Side-chain changes in a minibinder against a head decoration protein

The target is a head decoration protein from Pseudomonadota, and the sequence used here may represent just one domain of it.

Target sequence: MAVKIEGIHAGEFLLSEGNGGISRETLRIPAGEALPAGQLLKEADGLFVPYPPPVEEPKAATKSAKPAAGSFALLVAPLRASGEERSGVAVVRLAEVAGGLLSVPDDAAAALAVQMVIIR

The binding site combines strand residues (Ser16, Glu17, Ala95, Glu96, Ile118, Arg120), loop residues (Gly18, Asn19, Gly20, Ile22, Val92, Arg93, Leu94, Met116) and the helical residues Val114 and Gln115. A 66-residue minibinder meets this surface with its second and third helices.

Starting binder sequence: SNSYSEAEKARIAREALEELRRVLDEEPDKIDEAILRYYDIGMARGNMKLLQALMEVHKEAQRRAQ

The two are predicted to dock like this:
Amino acid sequence: MAVKIEGIHAGEFLLSEGNGGISRETLRIPAGEALPAGQLLKEADGLFVPYPPPVEEPKAATKSAKPAAGSFALLVAPLRASGEERSGVAVVRLAEVAGGLLSVPDDAAAALAVQMVIIR
Amino acid sequence: SNSYSEAEKARIAREALEELRRVLDEEPDKIDEAILRYYDIGMARGNMKLLQALMEVHKEAQRRAQ
Repeated sequence: MAVKIEGIHAGEFLLSEGNGGISRETLRIPAGEALPAGQLLKEADGLFVPYPPPVEEPKAATKSAKPAAGSFALLVAPLRASGEERSGVAVVRLAEVAGGLLSVPDDAAAALAVQMVIIR
Repeated sequence: SNSYSEAEKARIAREALEELRRVLDEEPDKIDEAILRYYDIGMARGNMKLLQALMEVHKEAQRRAQ
């Protein structure tokens, strides 16, 4: 079944970012399903994976103000499904982003704020 | 460990901001490299004042590019 409704467009969630691409990094993303623009990713062993994890354990993203451990990122452009590892450009620092276009749990929002990725 | 006093963190952030504004004025082609160096310092030392100053510099740089 094909998805008929697309999410936000590439980079639509960005309100501001640093010059010369200092806000973005090209990340290693594991094989998997298609990912939309604005997908929240979390670093795990040098890869960036969807967060919260889709199936494994329902660690409900905590409502605590305490930042989640590790680094987070927001995928700029959609990625197609792939059976192999992918590269994706994501926002990792020094940016302001539109919270109304994103799905970011409180613990990840706190961690992003430490990275100076500010949700508005 | 990130045991710097708040006064020292503020001093470091102020000095970094002054340098970065000078770089932006006089050597704008080096601003990105300088911001990233201070970002690494701010993250390593837990200096939120420094990281906030970097946000101000990036906003200034964008305003000049308009």

Every structure and binding effect described here is a computed estimate that experiments would have to confirm. Each step makes one or more changes to the baseline, meaning the best binder so far.

1. What happens with Asp32→Ala in helix 2? Predicted affinity falls, and the starting design remains the baseline. Asp32 rests against the target's Ile22, whereas the alanine variant cannot be placed reliably on the target. The shorter side chain may give up useful packing, although the lost charge could also matter.

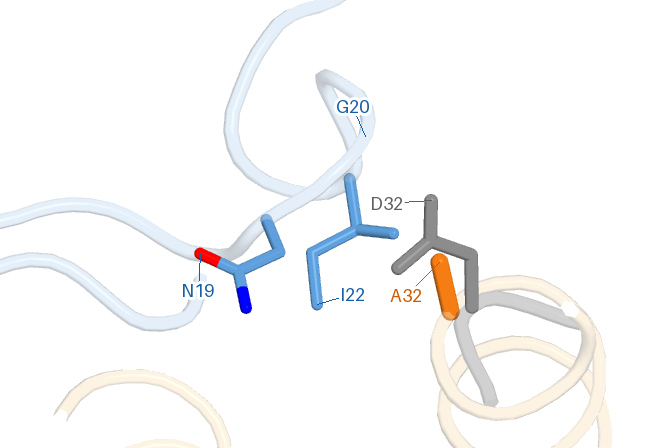
Asp32→Ala is shown with the old side chain in gray, the new one in orange, and target residues Asn19, Gly20 and Ile22 in blue. Each close-up shows one of several predicted models, with close polar atoms joined by dashes; only those that persist from model to model count as bonds in the text.

2. How does His58→Asn in helix 3 fare? It is predicted to stabilize the complex and becomes the baseline. His58 lies against the target's Glu17 and Gly18 and hydrogen-bonds to their backbone. Asn58 only grazes those two, along with Asn19, Ile22 and Leu94. The contacts do not explain the gain, though a smaller polar residue may be easier to accommodate beside this loop.

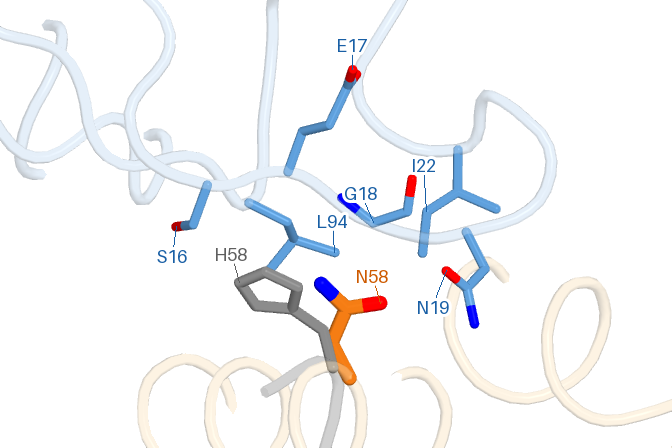
His58→Asn is shown with target residues Ser16, Glu17, Gly18, Asn19, Ile22 and Leu94.

3. What follows from Tyr39→Asp + Lys59→Ser? The pair brings a large predicted loss and is dropped. Tyr39 in helix 2 packs against the target's Arg93, Leu94 and Gln115 and hydrogen-bonds to the Gln115 backbone, while Lys59 in helix 3 forms a salt bridge with the target's Glu96. No dependable binding arrangement emerges for the variant. Losing the ring, the charge pair or both could be responsible.

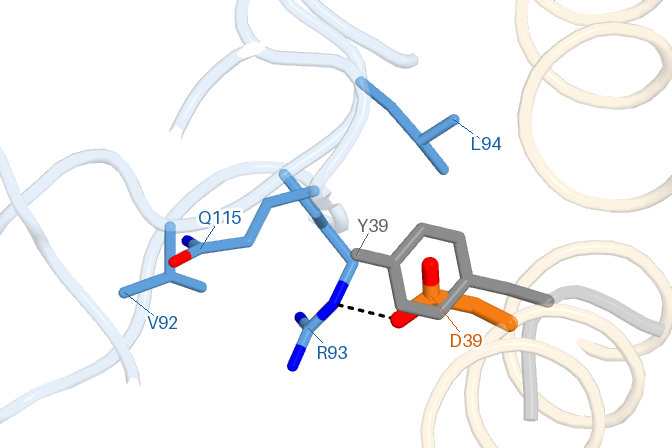
Tyr39→Asp is shown with target residues Val92, Arg93, Leu94 and Gln115.

4. Where does Asp32→Thr + Met55→Leu land? It scores far below the baseline, which stays. Thr32 keeps the contact with the target's Ile22. In helix 3, Met55 reaches the target's Leu94 and Met116, but Leu55 reaches only Leu94, and the binder's Tyr39 also stops packing against Gln115. Branched leucine may fit less well than flexible methionine, but this step cannot separate the two changes.

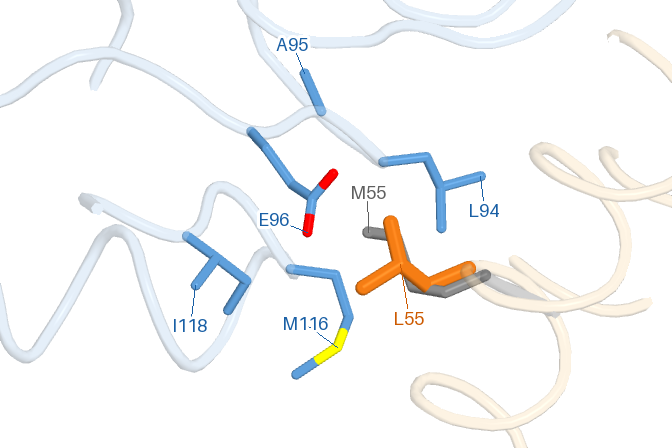
Met55→Leu is shown with target residues Leu94, Ala95, Glu96, Met116 and Ile118.

5. What does Tyr39→Lys do? It is predicted to destabilize the complex and is not kept. The binder sits differently, with Lys39 against the target's Met116 in place of tyrosine's contacts with Arg93, Leu94 and Gln115. Lysine's long carbon chain can offer some packing, but apparently not enough to replace the ring and its hydrogen bond.

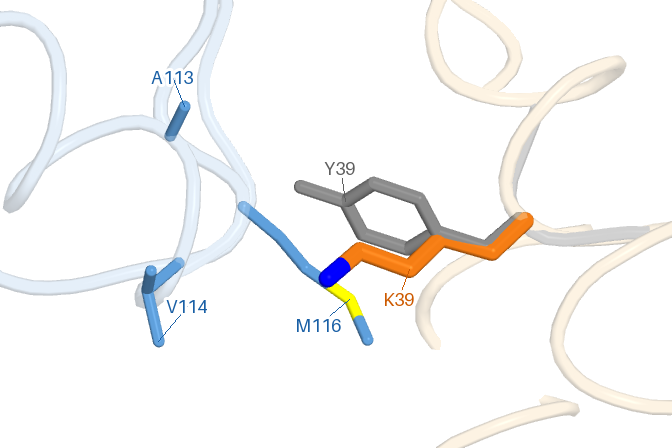
Tyr39→Lys is shown with target residues Ala113, Val114 and Met116, the old binder overlaid on the new pose.

6. How does Tyr39→Ser compare with the baseline? Predicted affinity falls sharply, so tyrosine stays. The variant's position on the target is uncertain. Serine retains a hydroxyl, but is probably too short to carry it to the target's Gln115 backbone or to cover Arg93 and Leu94.

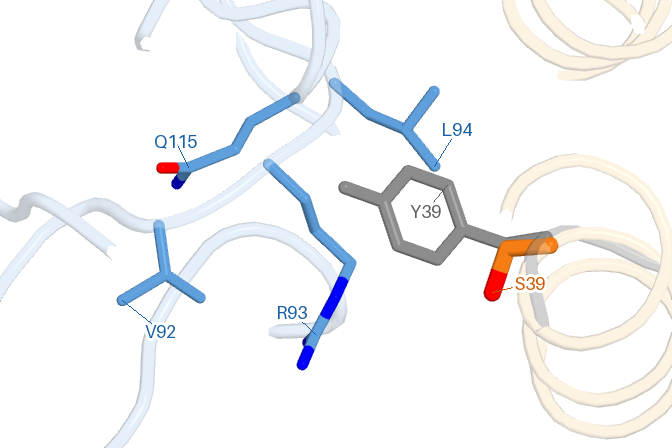
Tyr39→Ser is overlaid on the earlier design's pose, beside target residues Val92, Arg93, Leu94 and Gln115.

7. What about Tyr39→Ser + Ala65→Lys? This gives a large predicted loss, and neither change is kept. Ala65, near the end of helix 3, only brushes the target's Asn19, and the variant has no trustworthy bound model. Since serine alone is very costly in step 6, the lesson is simply that Lys65 does not rescue it.

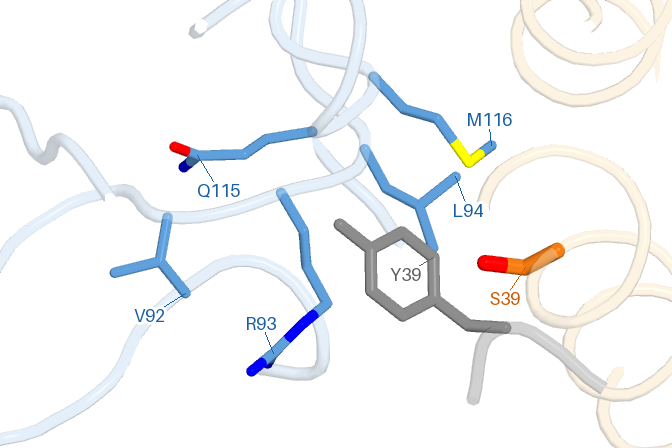
Tyr39→Ser is shown with target residues Val92, Arg93, Leu94, Gln115 and Met116.

8. What is the effect of Leu54→Tyr + Ala65→Gln? The pair is predicted to destabilize the complex greatly and is set aside. In the baseline, these helix 3 residues lightly touch the target's Leu94 and Asn19, respectively. The variant finds no clear placement. A bulky tyrosine might crowd Leu94, though a contribution from the glutamine cannot be excluded.

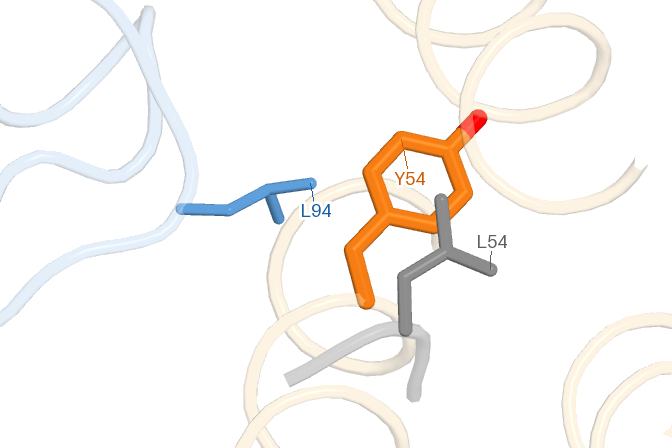
Leu54→Tyr is shown with target residue Leu94.

9. How does the complex respond to Leu36→Glu + Gln52→Trp? Predicted affinity falls steeply, leaving the baseline as it is. Leu36 in helix 2 sits against the target's Ile22 and Arg93, and Gln52 in helix 3 against its Met116. The new contacts cannot be read with confidence. A charge beside nonpolar Ile22 and a large ring beside Met116 are both plausible causes.

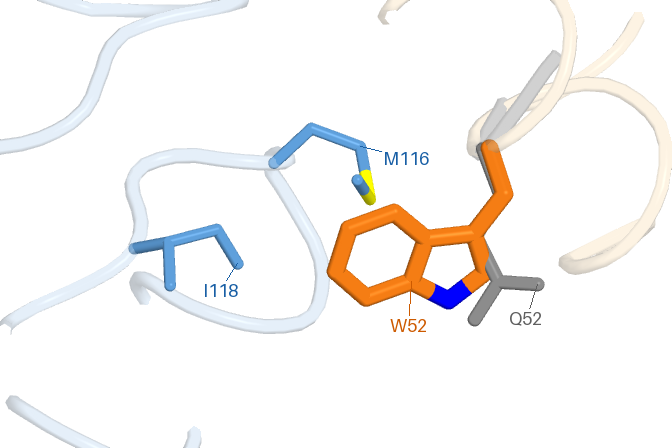
Gln52→Trp is overlaid on the earlier design's pose, beside target residues Met116 and Ile118.

10. What comes of Tyr39→Leu? It scores far below the baseline and is discarded, with no well-defined binding mode. Leucine is hydrophobic, but lacks the flat ring that covers the target's Arg93 and Leu94 and the hydroxyl that can bond to Gln115. Hydrophobicity alone seems insufficient here.

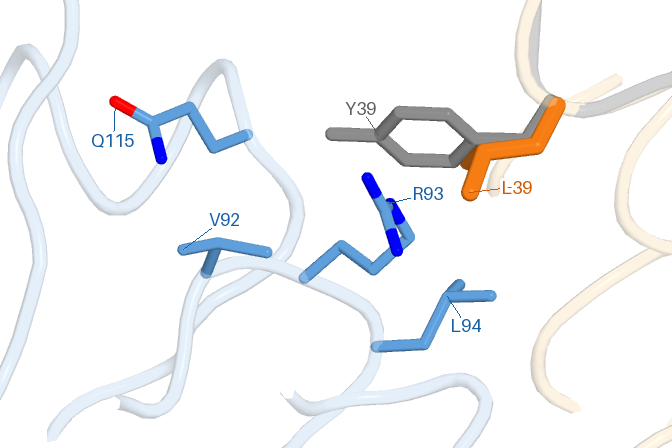
Tyr39→Leu is overlaid on the earlier design's pose, beside target residues Val92, Arg93, Leu94 and Gln115.

11. What happens with Ala61→Pro in helix 3? The result is a predicted loss, so alanine stays. The Ala61 backbone hydrogen-bonds to the target's Asn19, while Pro61 makes no consistent contact. The binder's Leu54 gains packing against the target's Leu94, but Leu36 loses the target's Ile22, and Gln62 loses its bond to the target's Glu17 backbone. Proline lacks a backbone NH and may distort the helix, which would account for these scattered effects.

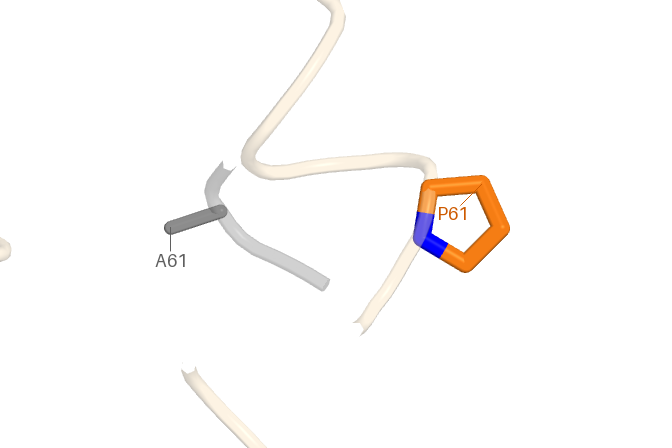
Ala61→Pro is shown with the old binder overlaid on the new pose and no target residue near enough to draw.

12. How does Leu36→Ala fare? It is predicted to destabilize the complex strongly and is not carried forward. Leucine spans the target's Ile22 and Arg93, and with alanine the binder's placement becomes unreliable. A methyl group probably cannot fill that space, which suggests that losing leucine also contributes in step 9.

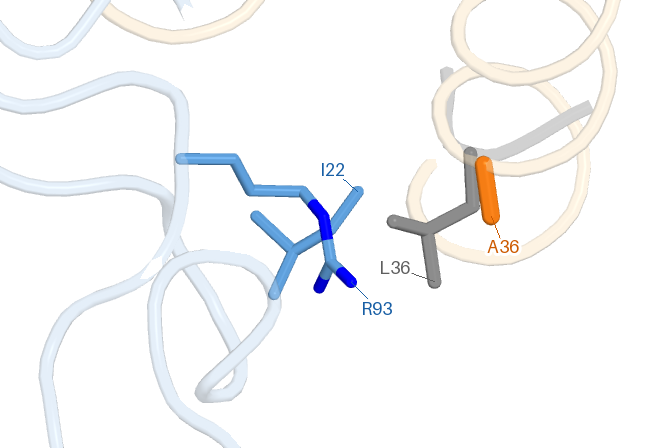
Leu36→Ala is shown with target residues Ile22 and Arg93.

13. What does Asp32→Pro + Tyr39→Thr do? Predicted affinity falls a long way, and the baseline holds. Asp32's contact with the target's Ile22 and Tyr39's with Arg93, Leu94 and Gln115 give way to an unresolved interface. Threonine is probably too short to stand in for tyrosine, and proline may disturb helix 2, but neither is tested alone.

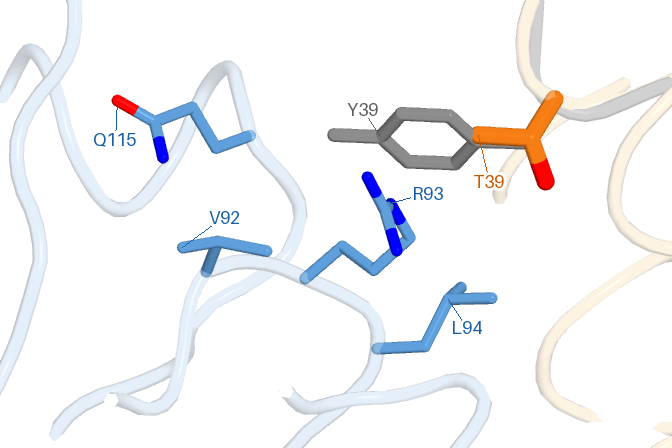
Tyr39→Thr is overlaid on the earlier design's pose, beside target residues Val92, Arg93, Leu94 and Gln115.

14. Where does Asn2→Ser + Leu54→Val land? It delivers a large predicted gain, and both changes join Asn58 in the baseline. Binder position 2 lies in a loop and has no persistent target contact before or after. Val54 packs against the target's Leu94, which Leu54 only skims, while the binder's Gln52 loses its contact with Met116. The smaller valine may let helix 3 settle more snugly, but without either single change the gain belongs to the pair.

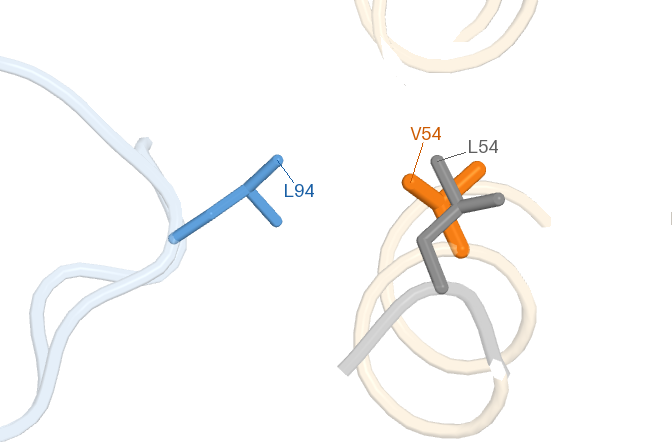
Leu54→Val is shown with target residue Leu94.

15. What follows from Ile35→Tyr + Tyr39→Trp? The variant scores far below the new baseline and is dropped. Ile35 in helix 2 contacts the target's Ile22, and Tyr39 now reaches the target's Met116 as well as its earlier partners. With both enlarged, no convincing bound arrangement appears. Either ring could overfill its space, and tryptophan also lacks tyrosine's hydroxyl.

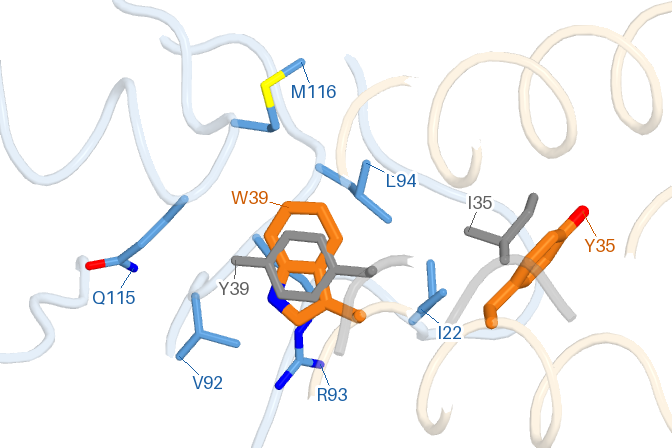
Ile35→Tyr + Tyr39→Trp is shown with target residues Ile22, Val92, Arg93, Leu94, Gln115 and Met116.

16. What does Ile35→Tyr do by itself? It causes a large predicted loss, so isoleucine stays. The binder again lacks a reliable placement, suggesting that the space beside the target's Ile22 suits a compact aliphatic group better than a long aromatic one. This change could suffice to explain step 15, leaving the effect of Trp39 unknown.

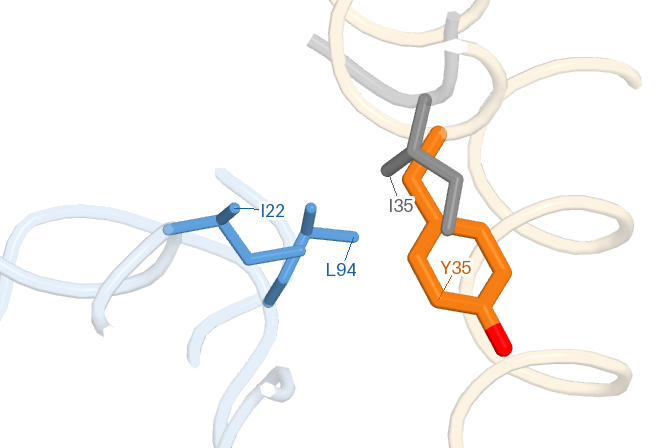
Ile35→Tyr is shown with target residues Ile22 and Leu94.

17. How does Met55→Leu fare alone? Predicted affinity falls sharply, and methionine is retained. Both side chains contact the target's Leu94 and Met116, so the contacts do not explain the difference. Methionine's longer, unbranched chain may follow this surface more closely, an inference that also fits step 4.

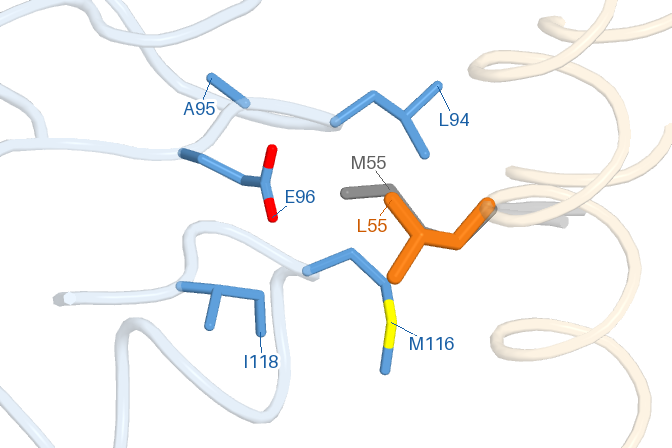
Met55→Leu is shown with target residues Leu94, Ala95, Glu96, Met116 and Ile118.

18. What is the effect of Met43→Glu + Gln62→Met? Together they are predicted to destabilize the complex severely, and neither is kept. Met43 in helix 2 lies against the target's Val114 and Gln115, whereas Glu43 merely grazes its Ser71. Met62 in helix 3 packs along the target's Ser16, Glu17 and Gly18, but lacks Gln62's hydrogen bond to the Glu17 backbone. The cost could come from lost nonpolar packing at 43, the lost bond at 62, or both.

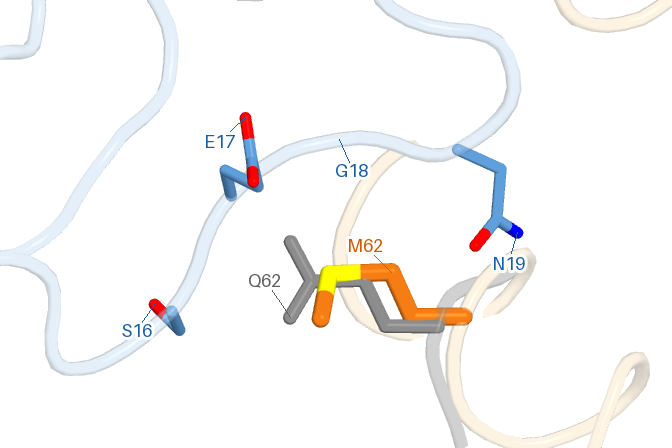
Gln62→Met is shown with target residues Ser16, Glu17, Gly18 and Asn19.

19. What comes of Tyr39→Phe + Lys59→Arg? The pair scores far below the baseline, which stands, and the variant's bound geometry is uncertain. Phenylalanine keeps the ring but has no hydroxyl to offer the target's Gln115 backbone. Lys59 pairs with the target's Glu96 while lying near its Arg120, so a bulkier arginine might upset that balance of attraction and repulsion. Both changes look conservative, and their effects cannot be separated.

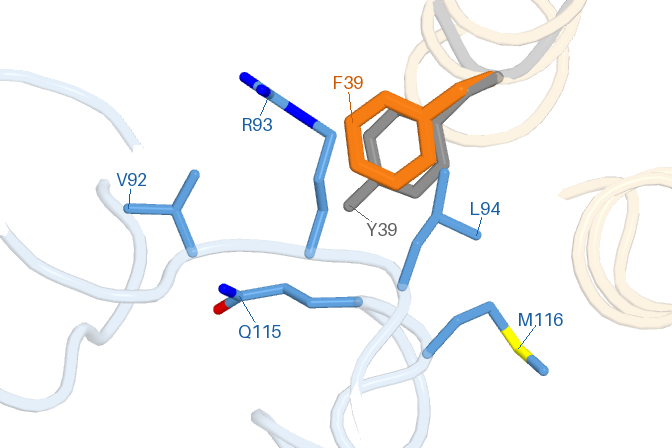
Tyr39→Phe is overlaid on the earlier design's pose, beside target residues Val92, Arg93, Leu94, Gln115 and Met116.

The best design overall comes from step 14 and carries Asn2→Ser + Leu54→Val + His58→Asn. Its predicted affinity is far above that of the start, and its interface is modelled with confidence.

Final binder sequence: SSSYSEAEKARIAREALEELRRVLDEEPDKIDEAILRYYDIGMARGNMKLLQAVMEVNKEAQRRAQ

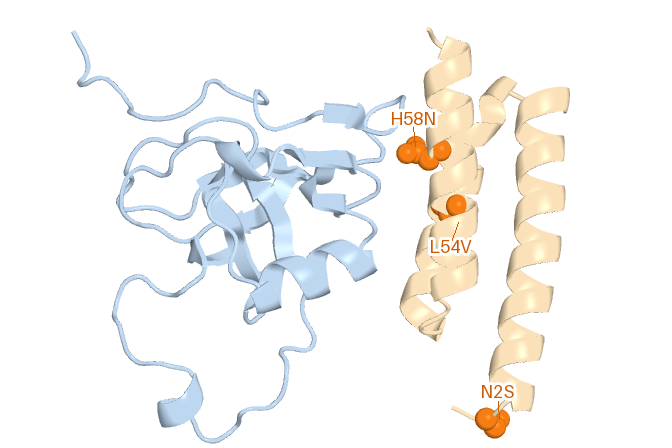
The final complex is shown with the target in pale blue, the binder in pale orange, and the side chains that differ from the start as orange spheres.

On binder helix 2, the predictions favor tyrosine at 39, where it covers the target's Arg93, Leu94, Gln115 and Met116 and bonds to the Gln115 backbone. They also favor aliphatic Ile35 and Leu36, together with Asp32, around the target's Ile22. The binder's Met43 and, in helix 3, Met48 cover the target's Val114, though neither is tested alone.

Along the rest of helix 3, the favored design has flexible Met55 across the target's Leu94 and Met116, flanked by compact Val54 and nonpolar Leu51, with a small polar asparagine at 58. Its polar links run from Lys59 to the target's Glu96, from the Ala61 backbone to Asn19, and from Gln62 to the Glu17 backbone. Support for Ser2, Val54, Lys59 and Gln62 comes only from paired changes, and Leu51 is never varied.

The predictions argue against alanine at binder positions 32 or 36, tyrosine at 35, serine, leucine or lysine at 39, leucine at 55 and proline at 61. Overall, they favor closely fitted nonpolar side chains around a central tyrosine, with hydrogen bonds to the target's exposed backbone.